# A minibinder against macrophage migration inhibitory factor: design review

This site on a plant macrophage migration inhibitory factor posed a mixed chemical problem. A strand with exposed backbone groups ran beside a helix, and hydrophobic side chains lay among flexible, positively charged ones. A binder had to cover the nonpolar surface without leaving the neighboring polar groups buried and unpaired.

Target sequence: MPCLYISTNVSLDGVDTDPIFSELTKAVSTIIGKPENYVMVILKGSVAISFEMNKTPAAYAEIVSMGGINSDVKKKLIATIGTILQSKLSVPRTRFFLKVYDTTAGRNYSKL

Starting minibinder, 79 residues: MKLKVTAEIDDGSRLVAYLDEDTNTVYVVKIDKDGEETIVGKATIKEADFVDFALDFIDNFIVNNNYKALGEIEIIKLD

A model of the two together, with the target as the first chain:
């Protein structure tokens, strides 16, 4: 089950979040290769964020997925989610950061 | 163990991430083809999180600034 958690300092007051959730769910589903009904999206606005010592629009996101993560998938997630947040919330691409967690069995990298 | 994480990008630059253990501060530096260095990232992190942070930062930086990576991101052990 992919879970995308987004924190932004942009206020969601007066924002129609339904298309934001729809586009994010579709993007995660398509890029990771999991059905849309397995995708959870959490969007938290008005979070205090400082980046480069200023408080202009920014976003931090985490995505947690069991499988479906590789280098190309990560790059597509960064690009697509970043474009949605720029389009919908006016967050510049350069002020967006996505942390990716792959919880696939065998996350232990010990060589047995 | 001291590590740095490096990537080469299509404008001839290198990205280098390293951890200052005294302050638990990761620095990511862009070194252009002429050798000029610019700090492009700085964060306070735990040492155990350095490699994962550096890998994700470099990927975010490359994608969000419309660069292309030349090869794989490398993790280099420092002596």
């Amino acid at each position: 089950m992919p879970c995308l958690y987004i924190s932004t300092n942009v206020s969601l007051d007066g924002v129609d979040t339904d298309p934001i959730f729809s586009e994010l769910t579709k993007a995660v589903s398509t890029i990771i290769g999991k059905p849309e009904n397995y995708v959870m999206v959490i969007l938290k606005g008005s979070v205090a964020i400082s980046f480069e010592m200023n408080k202009t629009p920014a976003a931090y996101a985490e995505i947690v997925s069991m499988g479906g993560i590789n280098s190309d998938v990560k790059k597509k997630l960064i690009a697509t989610i970043g474009t949605i947040l720029q389009s919908k919330l006016s967050v510049p691409r350069t002020r967006f950061f996505l942390k990716v967690y792959d919880t696939t069995a065998g996350r232990n990298y010990s060589k047995l | 163990m001291k590590l740095k994480v490096t990537a080469e990008i299509d404008d001839g630059s290198r990205l280098v991430a390293y951890l200052d253990e005294d302050t638990n501060t990761v620095y990511v530096v862009k070194i252009d083809k002429d050798g000029e260095e610019t700090i492009v990232g700085k964060a306070t992190i735990k040492e155990a999180d350095f490699v994962d942070f550096a890998l994700d930062f470099i990927d975010n930086f490359i994608v969000n600034n419309n660069y292309k990576a030349l090869g794989e991101i490398e993790i280099i052990k420092l002596d």

All structures and binding outcomes here were computed rather than measured, and should be read as predictions.

The starting binder met the target with one helix. Its Asp56 formed salt bridges with target Lys74 and Lys99 and a hydrogen bond to the backbone of Val100, while its Asp59 also paired with Lys74. Binder Phe57, Asn60, Val63 and Asn64 made up the rest of the contact face. Each mutant was built from, and compared with, the best design so far, called the baseline.

## The binder's loops and the surface around target Phe97

Put simply, Ala48Ser left the binder predicted to stick about as tightly as before. Neither side chain at this loop position made lasting contact with the target, so the added hydroxyl had no evident partner there. The starting design remained the baseline.

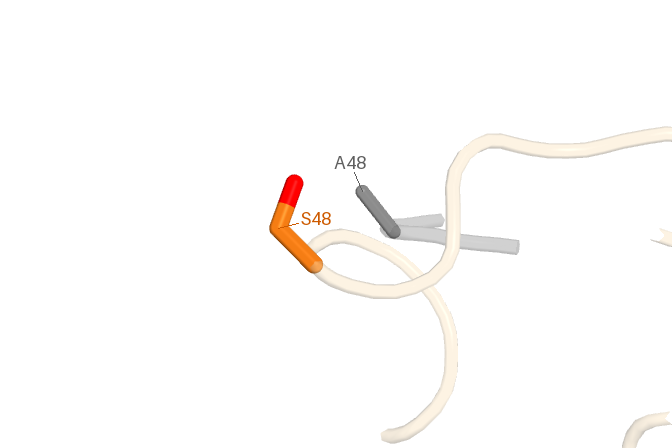
Ala48Ser, with the old side chain in gray and the new one in orange; target residues are blue in the close-ups, but none is near enough to appear here. Dashes in these pictures mark polar contacts in a single prediction; a bond that most other predictions lack is treated as absent in the text.

Next under evaluation was Asp52Asn + Phe57Leu + Asn64Trp, and the result was a far looser predicted binder than the baseline. Binder Asp52 had only grazed target Lys99, and Phe57 had rested on target Phe97. Asn64 had hydrogen-bonded to the target's Arg93 side chain and to the backbone of Arg93 and Phe96. The mutant could not be placed reliably on the target. A bulky indole probably could not reproduce the amide's bonds, although the three mutations were not separated.

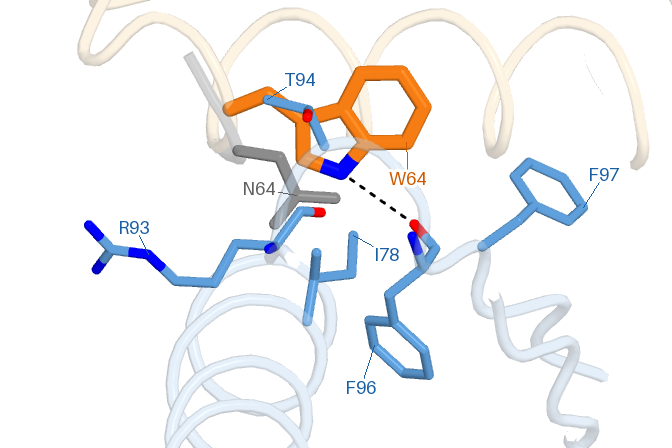
Asn64Trp beside target Ile78, Arg93, Thr94, Phe96 and Phe97.

Once Phe57Leu + Asn60Leu was made, the modelled interaction was severely undermined. Binder Asn60 had nestled against target Ile78, Phe97 and Leu98 while hydrogen-bonding to the Leu98 backbone. Leucine is similar in size but has no side-chain group to make that bond, and at position 57 it removed an aromatic partner for target Phe97. No dependable complex emerged, and either change could have contributed.

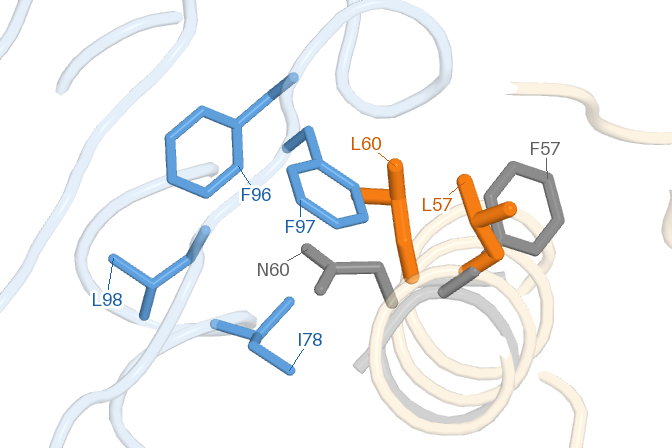
Asn60Leu and Phe57Leu, overlaid on the earlier design's pose, with target Ile78, Phe96, Phe97 and Leu98.

Carrying Thr23Asp + Lys33Ser, the binder was expected to bind much as before. Both positions lay in loops and had no persistent contact with the target before or after. Making the binder more negative at these spots brought no apparent benefit, despite the site's lysines, and the baseline stayed.

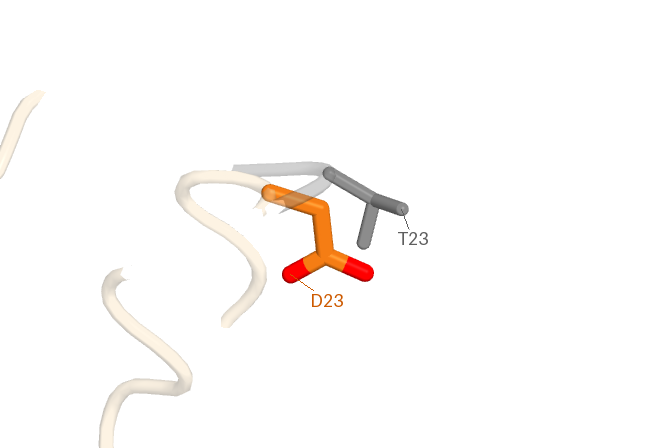
Thr23Asp, with no target residue close enough to be drawn.

Phe57Met + Asp79Asn pushed predicted binding sharply upward, and this mutant became the baseline. Met57 lay against target Phe97 as the phenylalanine had, while the binder's terminal residue 79 still made no steady contact. Nearby, binder Asp52 gained a salt bridge to target Lys99 and binder Phe53 settled against the same lysine, though Asp59 stopped packing against target Lys74. Flexible methionine may have let the helix seat better, but it was never introduced without Asp79Asn.

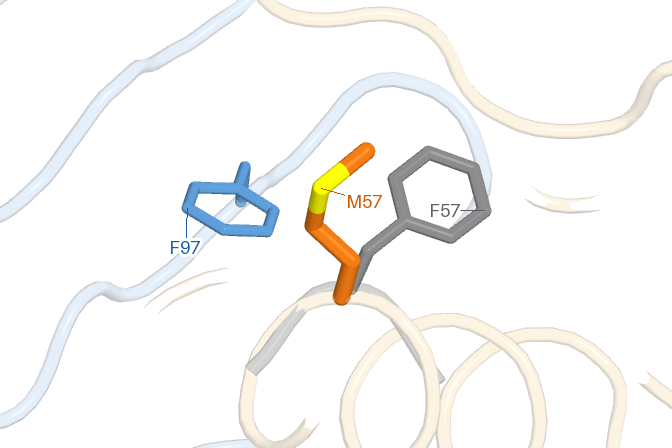
Phe57Met next to target Phe97.

Put simply, Met57Trp + Val63Ile made the binder stick far less tightly in the prediction. Trp57 still touched target Phe97, and Ile63 kept valine's contacts with Lys75, Ile78 and Ala79 on the target helix. However, binder Phe53 came away from target Lys99, and Asp59 returned to lie against target Lys74. The larger side chains may have shifted the helix, though these modest contact changes did not fully explain so large a loss.

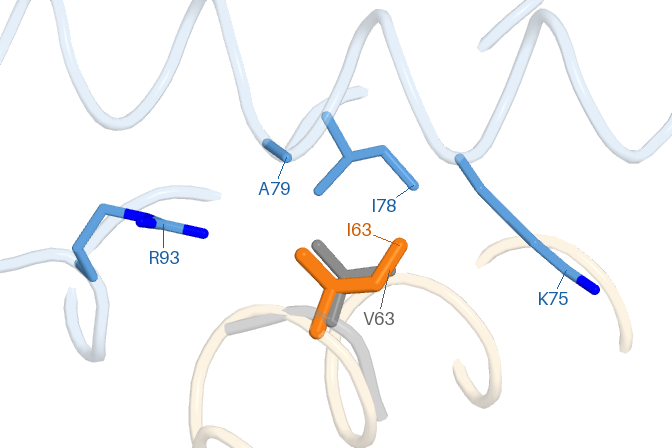
Val63Ile among target Lys75, Ile78, Ala79 and Arg93.

## Between the target's helix, Arg93 loop and strand

Once Asn64Ile was made, the predicted interaction was weakened. Isoleucine leaned on target Thr94 but gave up asparagine's hydrogen bonds to Arg93 and Phe96. Binder Asp59 gained packing and a salt bridge with target Lys75, which apparently did not compensate. Exposed backbone generally suits a polar partner better than a hydrocarbon, and Asn64 was retained.

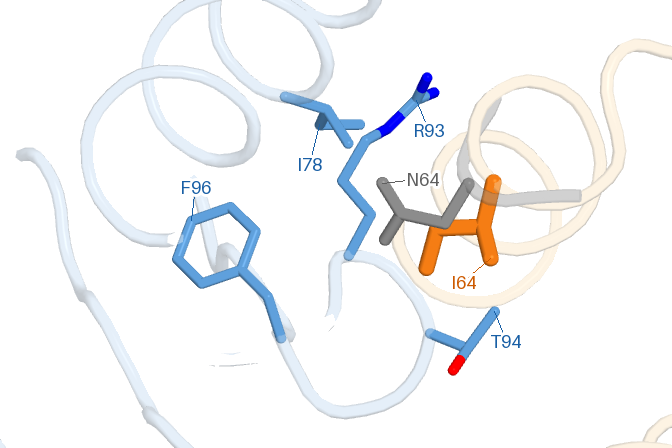
Asn64Ile with target Ile78, Arg93, Thr94 and Phe96.

With Val63Lys, the binder was expected to bind much less readily. Valine had fitted against target Lys75, Ile78 and Ala79, whereas the mutant found no convincing binding position. A long, positive side chain was probably a poor match for a compact nonpolar patch bordered by the target's own positive charges.

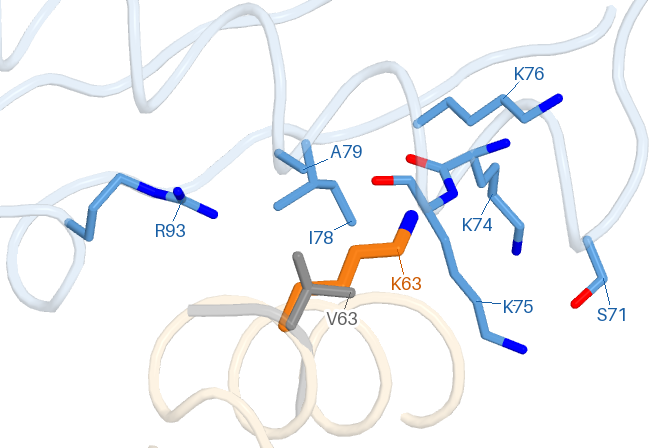
Val63Lys, overlaid on the earlier design's pose, near target residues including Lys74, Lys75, Ile78, Ala79 and Arg93.

Val28Ile + Thr44Ser + Asn60Ser drove computed binding steeply downward. The bound arrangement became uncertain, so no new contacts could be read. Binder Val28 and Thr44 had sat in strands without steady target contact, which made Asn60Ser the likeliest cause: serine may be too short to reach the backbone of target Leu98 or fill the space beside Ile78. An effect of the strand mutations on the binder's fold could not be excluded.

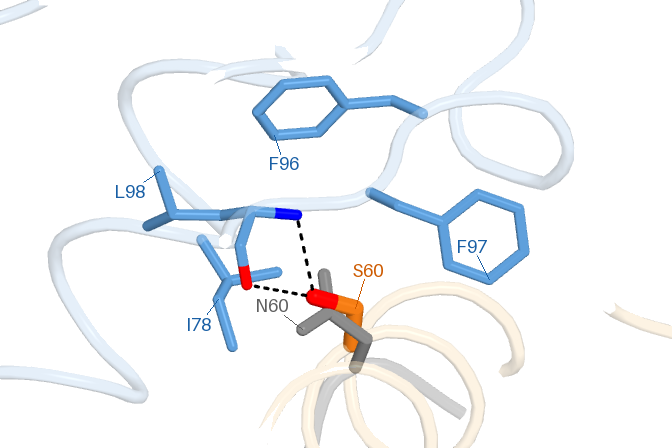
Asn60Ser facing target Ile78, Phe96, Phe97 and Leu98.

The next mutation evaluated was Asn64Gln, which gave a looser predicted binder than the baseline. Glutamine kept the hydrogen bond to the backbone of target Phe96 and lay against Arg93 and Thr94, but lost asparagine's hydrogen bonds to Arg93. Binder Val63 picked up a backbone hydrogen bond with that arginine, while Asn60 lost its packing against target Leu98. Since the amide itself was preserved, its reach seemed to matter, down to one extra methylene.

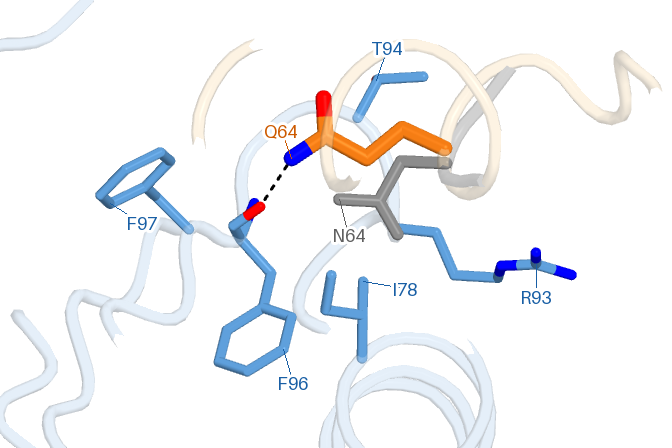
Asn64Gln alongside target Ile78, Arg93, Thr94, Phe96 and Phe97.

Once Met57Glu was introduced, the modelled interaction was badly undermined. Methionine had covered target Phe97, and with glutamate there the binder had no trustworthy placement. Pressing a carboxylate against an aromatic ring would strip away its water without supplying a countercharge, a likely reason for the loss.

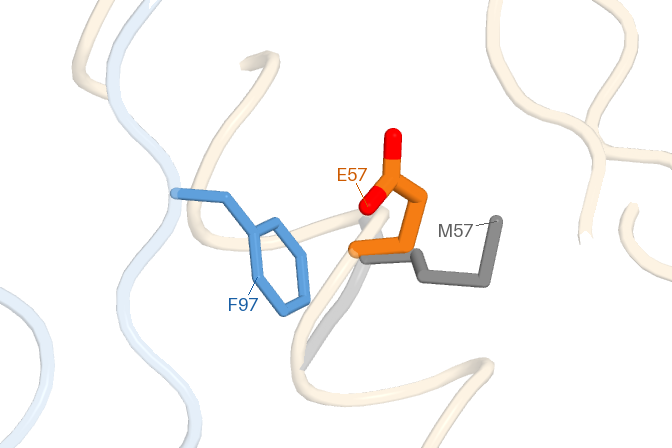
Met57Glu, overlaid on the earlier design's pose, beside target Phe97.

Bearing Val51Tyr + Asn60Phe + Asn64Glu, the binder was predicted to bind far less readily. Val51 had touched target Tyr109, and the two asparagines had bonded to the target's backbone. The mutant enlarged the first side chain and exchanged the amides for a ring and an acid. It gave no reliable complex, and the loss could not be apportioned from this mutant alone.

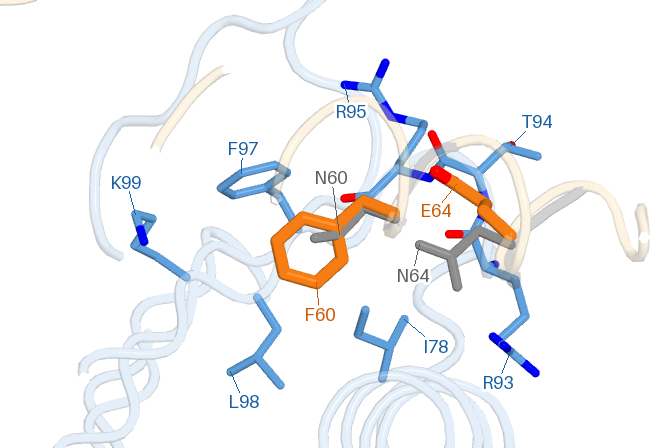
Asn60Phe and Asn64Glu, overlaid on the earlier design's pose, with target residues including Ile78, Arg93, Thr94, Phe97 and Leu98.

Asn60Phe by itself pushed predicted binding far downward. Again no bound position could be trusted, so this mutation was sufficient to disrupt the modelled interface. Although target Ile78, Phe97 and Leu98 made the surroundings look hydrophobic, phenylalanine could not replace the hydrogen bond to the Leu98 backbone and was probably too large. The baseline still carried only Phe57Met + Asp79Asn.

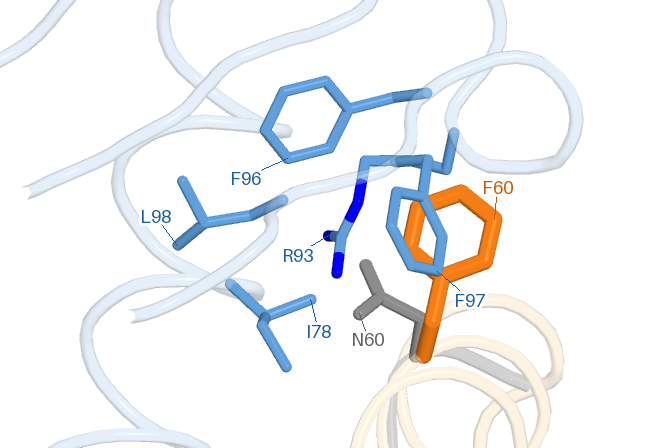
Asn60Phe, overlaid on the earlier design's pose, among target Ile78, Arg93, Phe96, Phe97 and Leu98.

## The surface around target Lys99 and Tyr109

Put simply, Phe53Trp made the binder stick more tightly in the prediction, and it was carried into the baseline. Phenylalanine had lain against target Lys99 only, whereas tryptophan also reached Phe97. The broader ring presumably buried more nonpolar surface, enough to outweigh the loss of the hydrogen bond between binder Asn64 and the backbone of target Arg93.

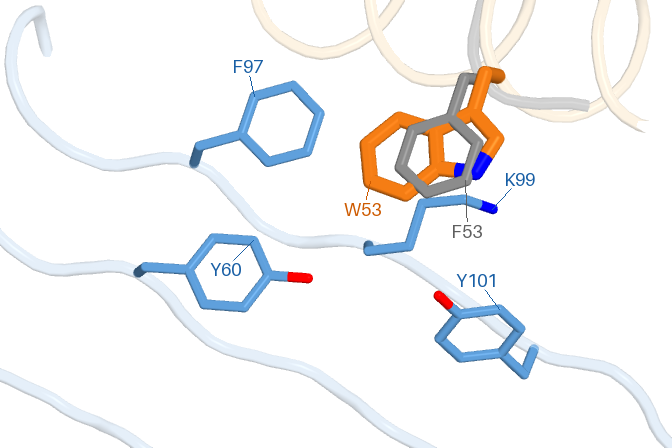
Phe53Trp with target Tyr60, Phe97, Lys99 and Tyr101.

When Val51Ile + Trp53Phe was evaluated, the result was a looser predicted binder than the baseline. Returning to phenylalanine gave up that position's contact with target Phe97, although binder Asn64 recovered its bond to the Arg93 backbone. Ile51, despite being larger than valine, only brushed target Tyr109. The reversal at position 53 could account for the decline, leaving isoleucine's own effect unclear.

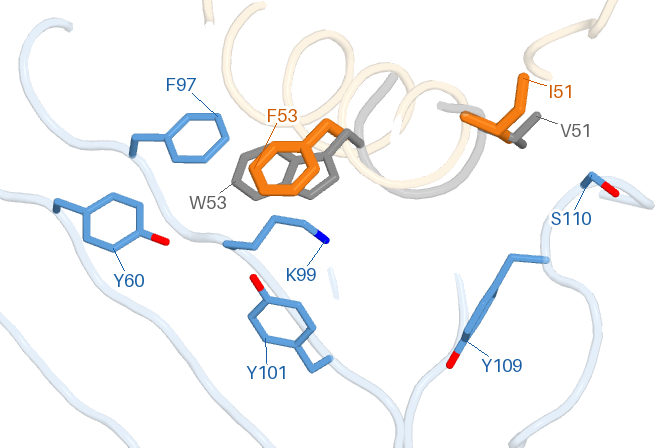
Trp53Phe and Val51Ile near target Tyr60, Phe97, Lys99, Tyr101, Tyr109 and Ser110.

Once Trp53Ala was made, the computed interaction was greatly weakened. Alanine no longer reached target Phe97 and scarcely met Lys99, and binder Asp56 lost its hydrogen bond to the backbone of target Val100. Asn64 again regained its bond to the target's Arg93 backbone, without rescuing the mutant. The large ring appeared both to supply packing and to steady the neighboring part of the helix, and Trp53 stayed.

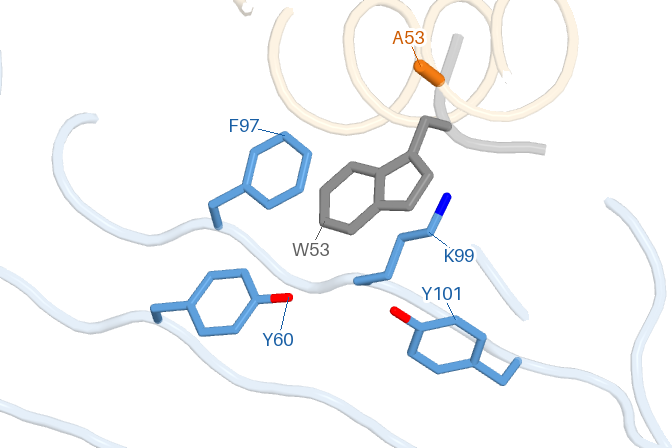
Trp53Ala opposite target Tyr60, Phe97, Lys99 and Tyr101.

With Glu47Ala + Asp52Ser + Leu55Glu, the binder was expected to bind more readily, and this mutant became the baseline. Ser52 replaced a salt bridge to target Lys99 with a hydrogen bond. Glu55 traded leucine's contact with target Tyr109 for a salt bridge to Lys74, while binder loop position 47 remained without lasting contact. Trp53 also reached target Tyr60, and Asn64 restored its bond to the backbone of target Arg93. The new charge pair and wider aromatic contact plausibly helped, but no single mutation could be credited.

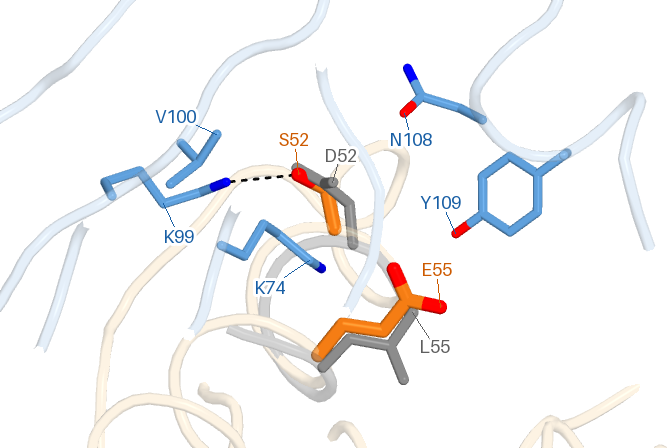
Asp52Ser and Leu55Glu with target Lys74, Lys99, Val100, Asn108 and Tyr109.

## The assembled interface

That last mutant was the best design overall and was predicted to bind far better than the start. It carried Glu47Ala + Asp52Ser + Phe53Trp + Leu55Glu + Phe57Met + Asp79Asn.

Final sequence: MKLKVTAEIDDGSRLVAYLDEDTNTVYVVKIDKDGEETIVGKATIKAADFVSWAEDMIDNFIVNNNYKALGEIEIIKLN

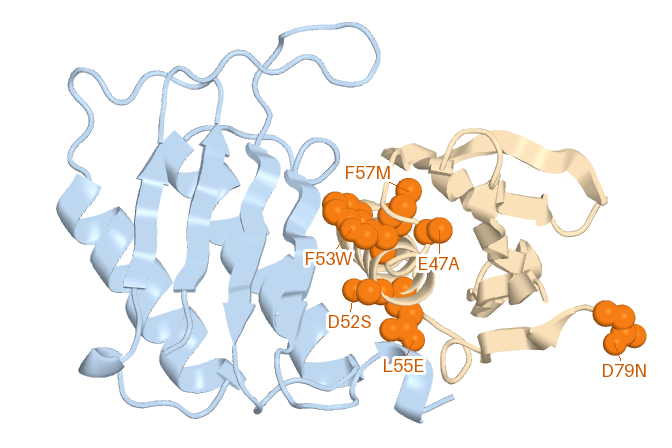
The whole final complex, with the target in pale blue, the binder in pale orange and the side chains that differ from the start as orange spheres.

The predictions favored a helix that offered short amides to the target's exposed backbone: binder Asn60 to target Leu98, and binder Asn64 to target Arg93 and Phe96. Every mutant that replaced either asparagine fared worse, even with glutamine at 64, although several carried other mutations too.

Around those amides, the models favored nonpolar side chains sized to their places. Binder position 53 did best with tryptophan, spanning target Tyr60, Phe97 and Lys99. The best designs had flexible methionine at 57 against target Phe97 and compact valine at 63 against the target helix, with Val51 touching target Tyr109. At the rim, binder Glu55, Asp56 and Asp59 together paired with target Lys74, Lys75 and Lys99, joined by a hydrogen bond from Ser52. The two aspartates were never mutated, so their value was inferred from contacts alone.

The loop-only mutations made little predicted difference. The changes the predictions argued against were on the helix face: a small residue at 53, an acid at 57, a positive charge at 63, added bulk at 57 and 63 together, and hydrophobic replacements for the asparagines at 60 and 64.